# Mutating a nanobody against a Bacillales DUF2584 protein

The target is a DUF2584 domain-containing protein from Bacillales, and its sequence here may be one domain of the whole. The site combines strands and loops, with charged, aromatic and aliphatic side chains.

Target sequence: MGFSIEVNGEIVTHNQAERLGDRSFRLVKDGYHLYPLDSKVDIQIEEQKPPFGTAVITKVEWSSGWTTLFYELVSLSSVN

Starting nanobody: EVKLVESGGGLVQPGGSLRLSCAASGSTVSFFLMGWYRQTPGKQRDLVADIGSSGSTRYGDSVKGRFTISRDNTKNTVYLQMNSLKPEDTAVYYCYGVDDNFNAYWGQGTQVTVSS

Here is the predicted structure of the unmutated complex.
Amino acid sequence: MGFSIEVNGEIVTHNQAERLGDRSFRLVKDGYHLYPLDSKVDIQIEEQKPPFGTAVITKVEWSSGWTTLFYELVSLSSVN
Amino acid sequence: EVKLVESGGGLVQPGGSLRLSCAASGSTVSFFLMGWYRQTPGKQRDLVADIGSSGSTRYGDSVKGRFTISRDNTKNTVYLQMNSLKPEDTAVYYCYGVDDNFNAYWGQGTQVTVSS
Repeated sequence: MGFSIEVNGEIVTHNQAERLGDRSFRLVKDGYHLYPLDSKVDIQIEEQKPPFGTAVITKVEWSSGWTTLFYELVSLSSVN
Repeated sequence: EVKLVESGGGLVQPGGSLRLSCAASGSTVSFFLMGWYRQTPGKQRDLVADIGSSGSTRYGDSVKGRFTISRDNTKNTVYLQMNSLKPEDTAVYYCYGVDDNFNAYWGQGTQVTVSS
């Protein structure tokens, strides 16, 4: 069985993100995921739902089949 | 049910001041982030300012030095002191809050018009 990495263009949280500060978050995801650093990505609560907002990913760690994302909230999408 | 209610909008002359207030009612929801966006017809909304529960602030470039955001965490209330107002500040101002479950709440908006 081979090693695989999923390339992702957005953050999908499933309400599992942990807040570290006023605008700083940590999210643990199953599997290995690759994200762009230092550019804006959409944040979604669920797949294929309107974005909640945008963030910049500052760090990605891989360990034991898990990915840990660290990101900073940049803006919110309107829900009106 | 949680409602965000803006107040303090209105008509003011260039160079004048207004103070917007926004309070949450009907709930004990705590917000880690509260703030204001504004929108003019036909344009994208712009960040005006927001403030975190620890007191960290962020301002849009066009309002830095003229607007001051503050909050009263004990009342789930955010304030925006708007000084040296310009016609370009004319917009509908929307209050928002984000709770610890990452739910976003928006007010209905209050009109600010800066005109002679």

Every structure and every effect on binding described here comes from computation, not measurement. Residues are numbered sequentially along each chain, without an antibody numbering scheme. The nanobody's binding loops are CDR1, CDR2 and CDR3. Each trial mutates the working design, the best so far, and is compared with it.

Trial 1. What does Ser56Ile/Tyr96Lys do? Ser56 in CDR2 hydrogen-bonds to the target's Asp22 and Arg23, while Tyr96 in CDR3 rests against target Leu76. Result: predicted affinity falls, and the starting design stays. The variant cannot be placed on the target with confidence. Losing the serine hydroxyl or bringing a charge up to a leucine could each be responsible.

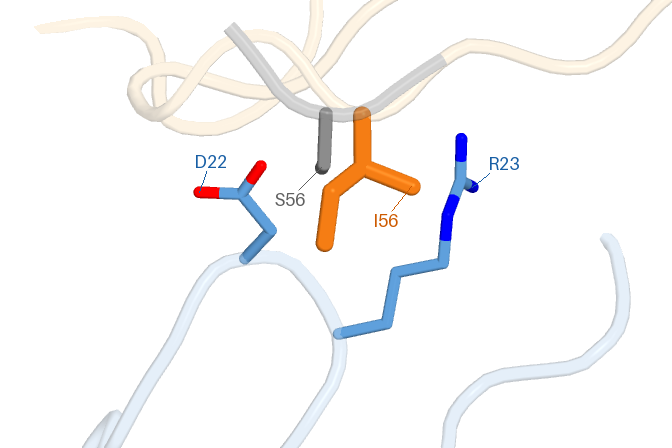
Ser56Ile beside target Asp22 and Arg23, with the old side chain in gray, the new one in orange and target residues in blue. These views use one predicted model apiece and draw its polar contacts as dashes; a bond that most other predictions lack is treated as absent in the text.

Trial 2. How does Asp50Phe fare? Asp50 in CDR2 forms a salt bridge with target Arg23. Result: the variant is a poorer predicted binder and is dropped. No reliable pose emerges, but phenylalanine cannot supply the negative charge that paired with the arginine, a likely cause.

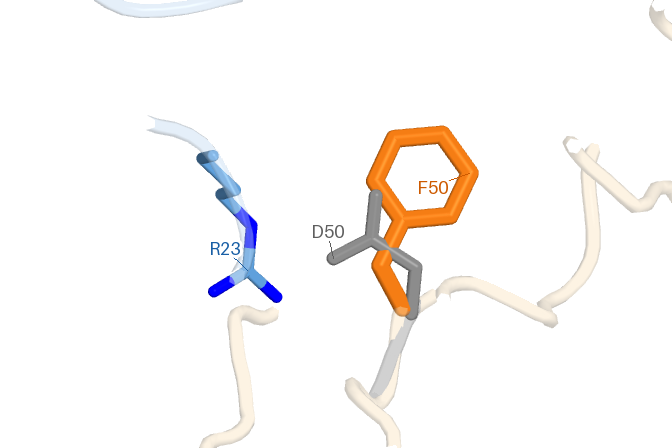
Asp50Phe near target Arg23, with the variant laid onto the earlier design's pose.

Trial 3. What happens when Gly52Asn adds a side chain to CDR2? Gly52 only grazes target Asp22 and Arg23. Result: the mutation is predicted to weaken binding, so glycine stays. The new pose is uncertain. Asparagine may crowd this close approach, or the loop may need glycine's backbone freedom.

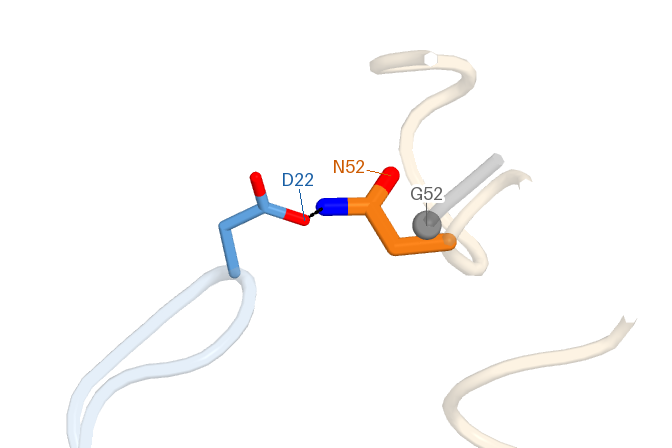
Gly52Asn with target Asp22.

Trial 4. What about removing a ring from CDR1 with Phe31Gly? Phe31 has no consistent contact with the target. Result: predicted affinity rises, and Phe31Gly enters the working design. Gly31 itself only brushes target Arg19. Elsewhere, binder Ser53 gains hydrogen bonds to target Asp22 and the backbone of binder Val98 gains one to Arg19, while binder Phe32 loses its packing against target Arg19 and Phe25. The benefit seems indirect, perhaps from letting the loops settle differently.

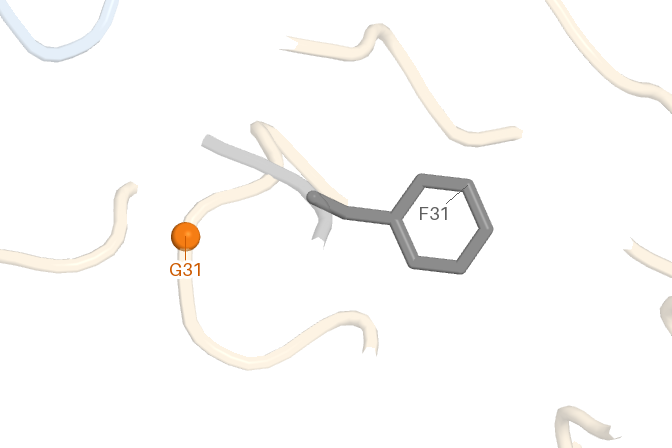
Phe31Gly, with the old binder laid onto the new pose and no target residue near enough to draw.

Trial 5. How does CDR3 respond to Asn101Asp/Ala104Leu? Asn101 hydrogen-bonds to the backbone of target Ala17, and Ala104 lies against target Phe52. Result: a predicted loss, and neither mutation is kept. Leu104 reaches both Phe52 and Leu76 on the target, and binder Tyr37 also gains packing against Leu76, but Asp101 hardly meets Ala17. The lost hydrogen bond, the added charge or leucine's bulk might outweigh the extra packing.

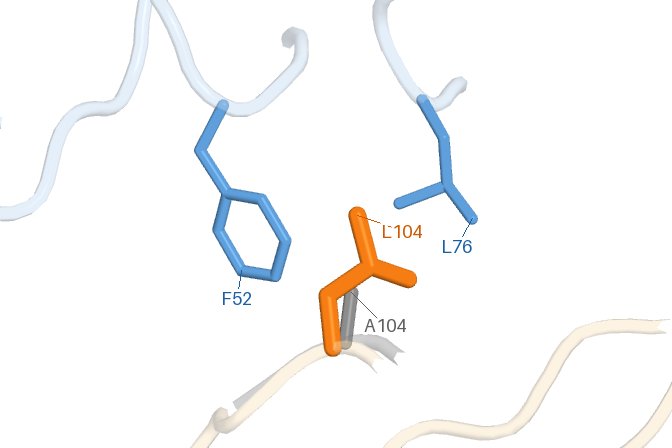
Ala104Leu with target Phe52 and Leu76.

Trial 6. What does Tyr96Leu change? The tyrosine sits against target Leu76. Result: it is predicted to boost binding and joins the working design. Leu96 keeps that contact. Binder Tyr37 gains packing against Leu76, binder Trp106 against target Ser78, and binder Arg58 adds a hydrogen bond to the backbone of target Leu73. Meanwhile the binder's Arg45, Val98 and Ala104 lose packing against target Ser78, Leu76 and Phe52, respectively. A smaller nonpolar side chain may let the neighbors fit better around Leu76.

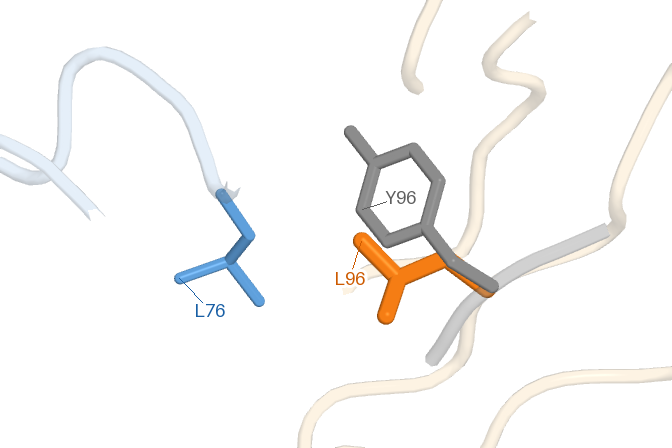
Tyr96Leu with target Leu76.

Trial 7. What does Asn101Asp do by itself? In the current working design, Asn101 makes only glancing contact with target Ala17 and Glu18. Result: predicted affinity falls, and asparagine stays. Asp101 skims target Asn15 and Ala17, and binder Phe102 picks up target Thr13. These contacts do not explain the loss, though a negative charge near Glu18 might contribute.

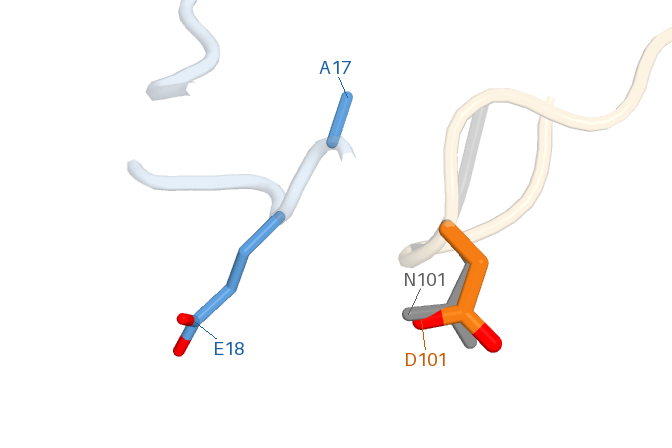
Asn101Asp with target Ala17 and Glu18.

Trial 8. How does the longer acid of Asp100Glu compare? Asp100 in CDR3 holds target Arg19 through a salt bridge, packing and a hydrogen bond between their backbones. Result: the mutation is predicted to diminish binding and is dropped. Glu100 keeps only the backbone bond. Binder Phe102 gains contact with target Thr13, while binder Trp106 loses target Ser78. The charge is unchanged, so the extra length probably carries the carboxylate out of position.

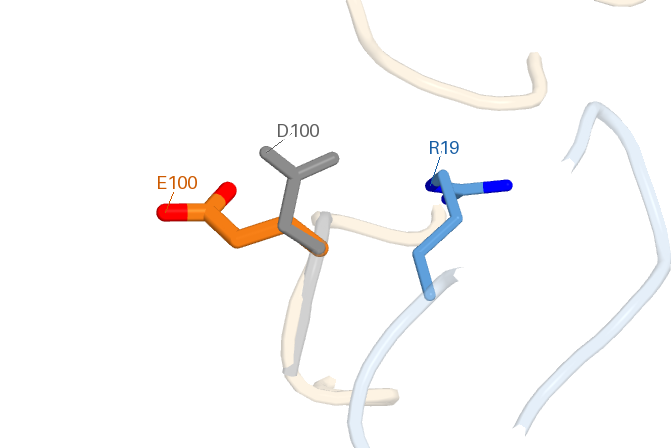
Asp100Glu with target Arg19.

Trial 9. What follows from Arg58Phe? Arg58 in CDR2 lies against target Arg23, close to a like charge, and hydrogen-bonds to the backbone of target Leu73 and Val74. Result: a large predicted loss, so arginine stays. The variant has no dependable pose. Phenylalanine removes the repulsion, but its side chain cannot donate those hydrogen bonds, which appear to matter more.

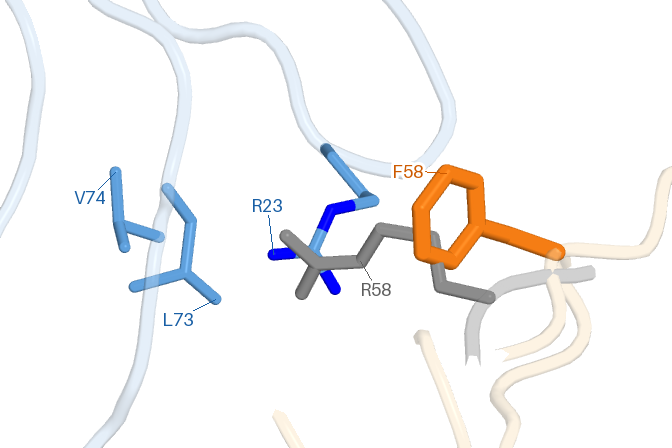
Arg58Phe with target Arg23, Leu73 and Val74.

Trial 10. What happens when Phe102Glu trades a ring for an acid? Phe102 in CDR3 nestles against target Phe25, Ile43, Phe52 and Leu73. Result: the variant is a better predicted binder and becomes the working design. Glu102 packs against target Ala17, Phe25, Phe52 and Tyr71 and hydrogen-bonds to Tyr71, while binder Arg45 regains target Ser78. Glutamate's methylene groups plausibly preserve some nonpolar contact while its tip finds a polar partner.

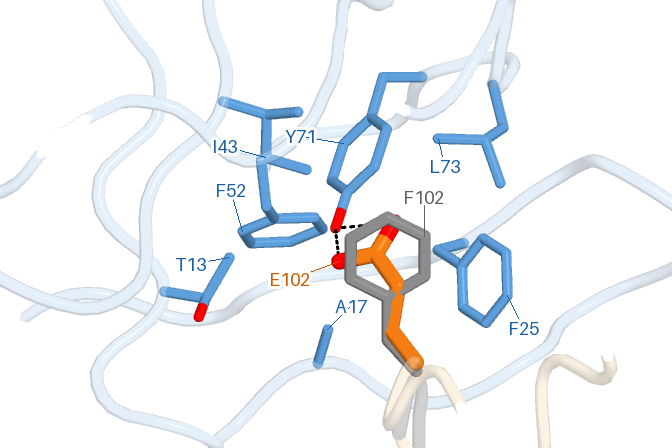
Phe102Glu among target Thr13, Ala17, Phe25, Ile43, Phe52, Tyr71 and Leu73.

Trial 11. How does Val98Ala/Asn101Tyr fare in CDR3? Val98 touches target Leu73 and hydrogen-bonds through its backbone to target Arg19, and Asn101 again bonds to the backbone of target Ala17. Result: predicted affinity falls sharply, and the pair is discarded. Ala98 keeps the backbone bond but loses Leu73, and Tyr101 merely grazes target Asn15. Binder Asp100 also loses its packing and backbone bond with Arg19, which suggests that one or both mutations disturb the loop.

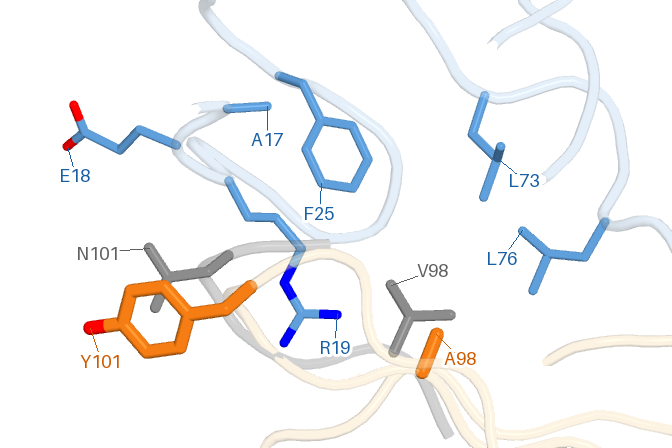
Val98Ala/Asn101Tyr with target Ala17, Glu18, Arg19, Phe25, Leu73 and Leu76.

Trial 12. What does Leu33Glu/Gly52Asn do around target Arg23? Leu33 in CDR1 leans on that arginine, and Gly52 lightly touches it and target Asp22. Result: the pair is predicted to weaken binding greatly and is not kept. No trustworthy pose is found, so there is no evidence of a new salt bridge. Gly52Asn was already unfavorable alone in an earlier design, and losing leucine's packing may add to the cost.

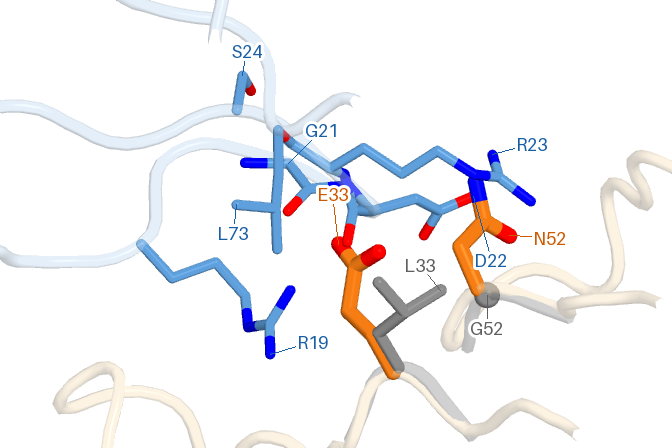
Leu33Glu/Gly52Asn laid onto the earlier design's pose, near target residues including Arg19, Asp22, Arg23 and Leu73.

Trial 13. And Leu33Gln/Asp50Lys? Both original residues engage target Arg23, the leucine by packing and the aspartate by a salt bridge. Result: a far poorer predicted binder, leaving the working design as it was. The nanobody adopts a different pose, with Gln33 against target Asp30 and Trp66. Lys50 hydrogen-bonds to target Gln16 and the backbone of target Val28, and packs against Val28 and Trp66. Reversing the charge beside Arg23 plausibly disfavors the original pose, though neither mutation is tested alone.

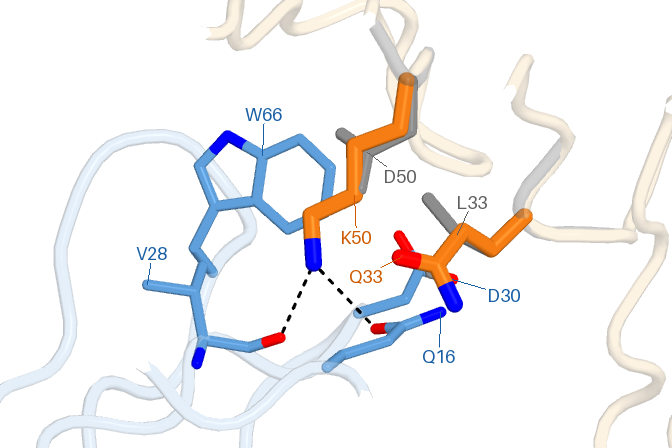
Leu33Gln/Asp50Lys with target Gln16, Val28, Asp30 and Trp66, the old binder laid onto the new pose.

Trial 14. What comes of exchanging leucines for rings in Leu33Phe/Leu96Phe? Leu33 contacts target Arg23, and Leu96 contacts target Leu76. Result: a large predicted loss, and both leucines stay. The rings keep those partners, Phe33 and binder Glu102 add target Leu73, and binder Val98 adds Leu76. The contacts do not account for the loss, although the extra bulk could strain the fit.

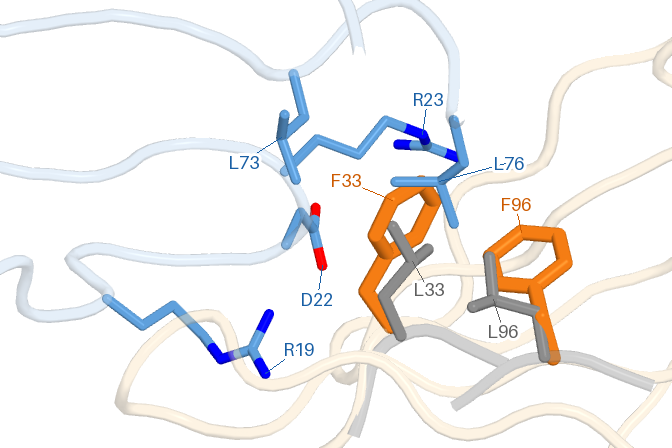
Leu33Phe/Leu96Phe with target Arg19, Asp22, Arg23, Leu73 and Leu76.

Trial 15. How does Asn101Asp behave now that its neighbor is Glu102? Here Asn101 hydrogen-bonds to the backbone of target Ala17. Result: predicted affinity is essentially unchanged, and the working design keeps asparagine. Asp101 retains only a faint contact with Ala17, suggesting that this hydrogen bond contributes little here.

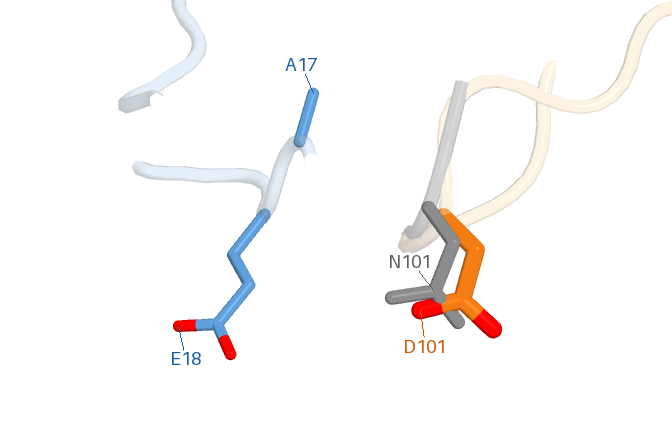
Asn101Asp beside target Ala17 and Glu18.

Trial 16. What does Ile51Tyr/Ala104Val do? Ile51 in CDR2 scarcely reaches target Arg23, and Ala104 now just brushes target Leu76. Result: the pair is predicted to strengthen binding, and both mutations are kept. Tyr51 remains at the margin of Arg23, whereas Val104 packs against target Phe52 and Leu76. Binder Glu102 gains target Leu73, and binder Asn101 loses its bond to target Ala17. Valine's packing is a plausible reason, but its effect cannot be separated from tyrosine's, and Leu104 reached the same partners in a losing pair.

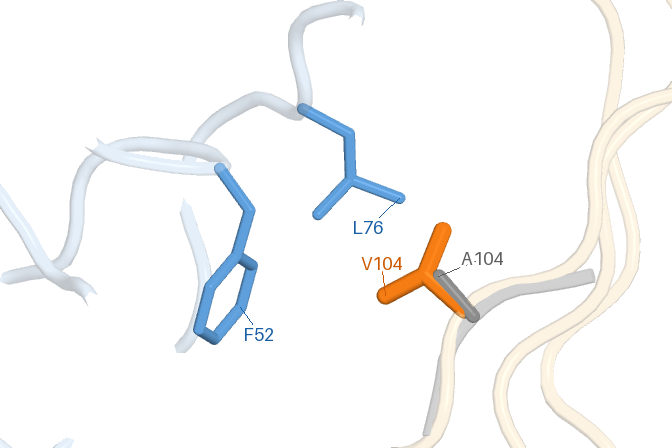
Ala104Val with target Phe52 and Leu76.

The best design overall carries Phe31Gly/Ile51Tyr/Tyr96Leu/Phe102Glu/Ala104Val. It is a far better predicted binder than the starting nanobody, and its interface is modelled with confidence.

Final sequence: EVKLVESGGGLVQPGGSLRLSCAASGSTVSGFLMGWYRQTPGKQRDLVADYGSSGSTRYGDSVKGRFTISRDNTKNTVYLQMNSLKPEDTAVYYCLGVDDNENVYWGQGTQVTVSS

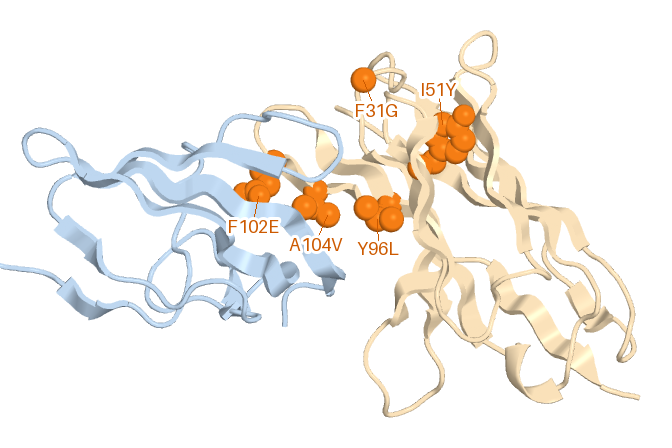
The final complex, with the target in pale blue, the binder in pale orange and side chains that differ from the start as orange spheres.

What does this target want from a binder? Around its Asp22 and Arg23, the predictions favor a largely polar CDR2: an acid at binder position 50, hydrogen-bonding serines at 53, 54 and 56, glycine at 52, and Arg58 reaching the target backbone at Val74. In CDR1 they favor leucine at 33, against Arg23, and glycine over phenylalanine at 31.

Target Arg19 is held by the backbone of binder residues 98 to 100 and by Asp100, where the shorter acid is preferred. At binder position 102, the predictions favor glutamate, which packs among the target's aromatic rings and bonds to Tyr71. Around target Leu76 and Phe52, they lean toward modest aliphatic side chains, Leu96 and more tentatively Val104, with the nanobody framework's Tyr37 and Trp106 also covering Leu76.

The predictions argue against replacing the binder's polar contacts at 50 and 58 with rings or putting asparagine at 52, and aspartate at 101 offers no gain. Polar residues at 33, rings at 33 and 96, isoleucine at 56, lysine at 50 or 96, alanine at 98, tyrosine at 101 and leucine at 104 also call for caution, although that evidence comes mostly from paired mutations.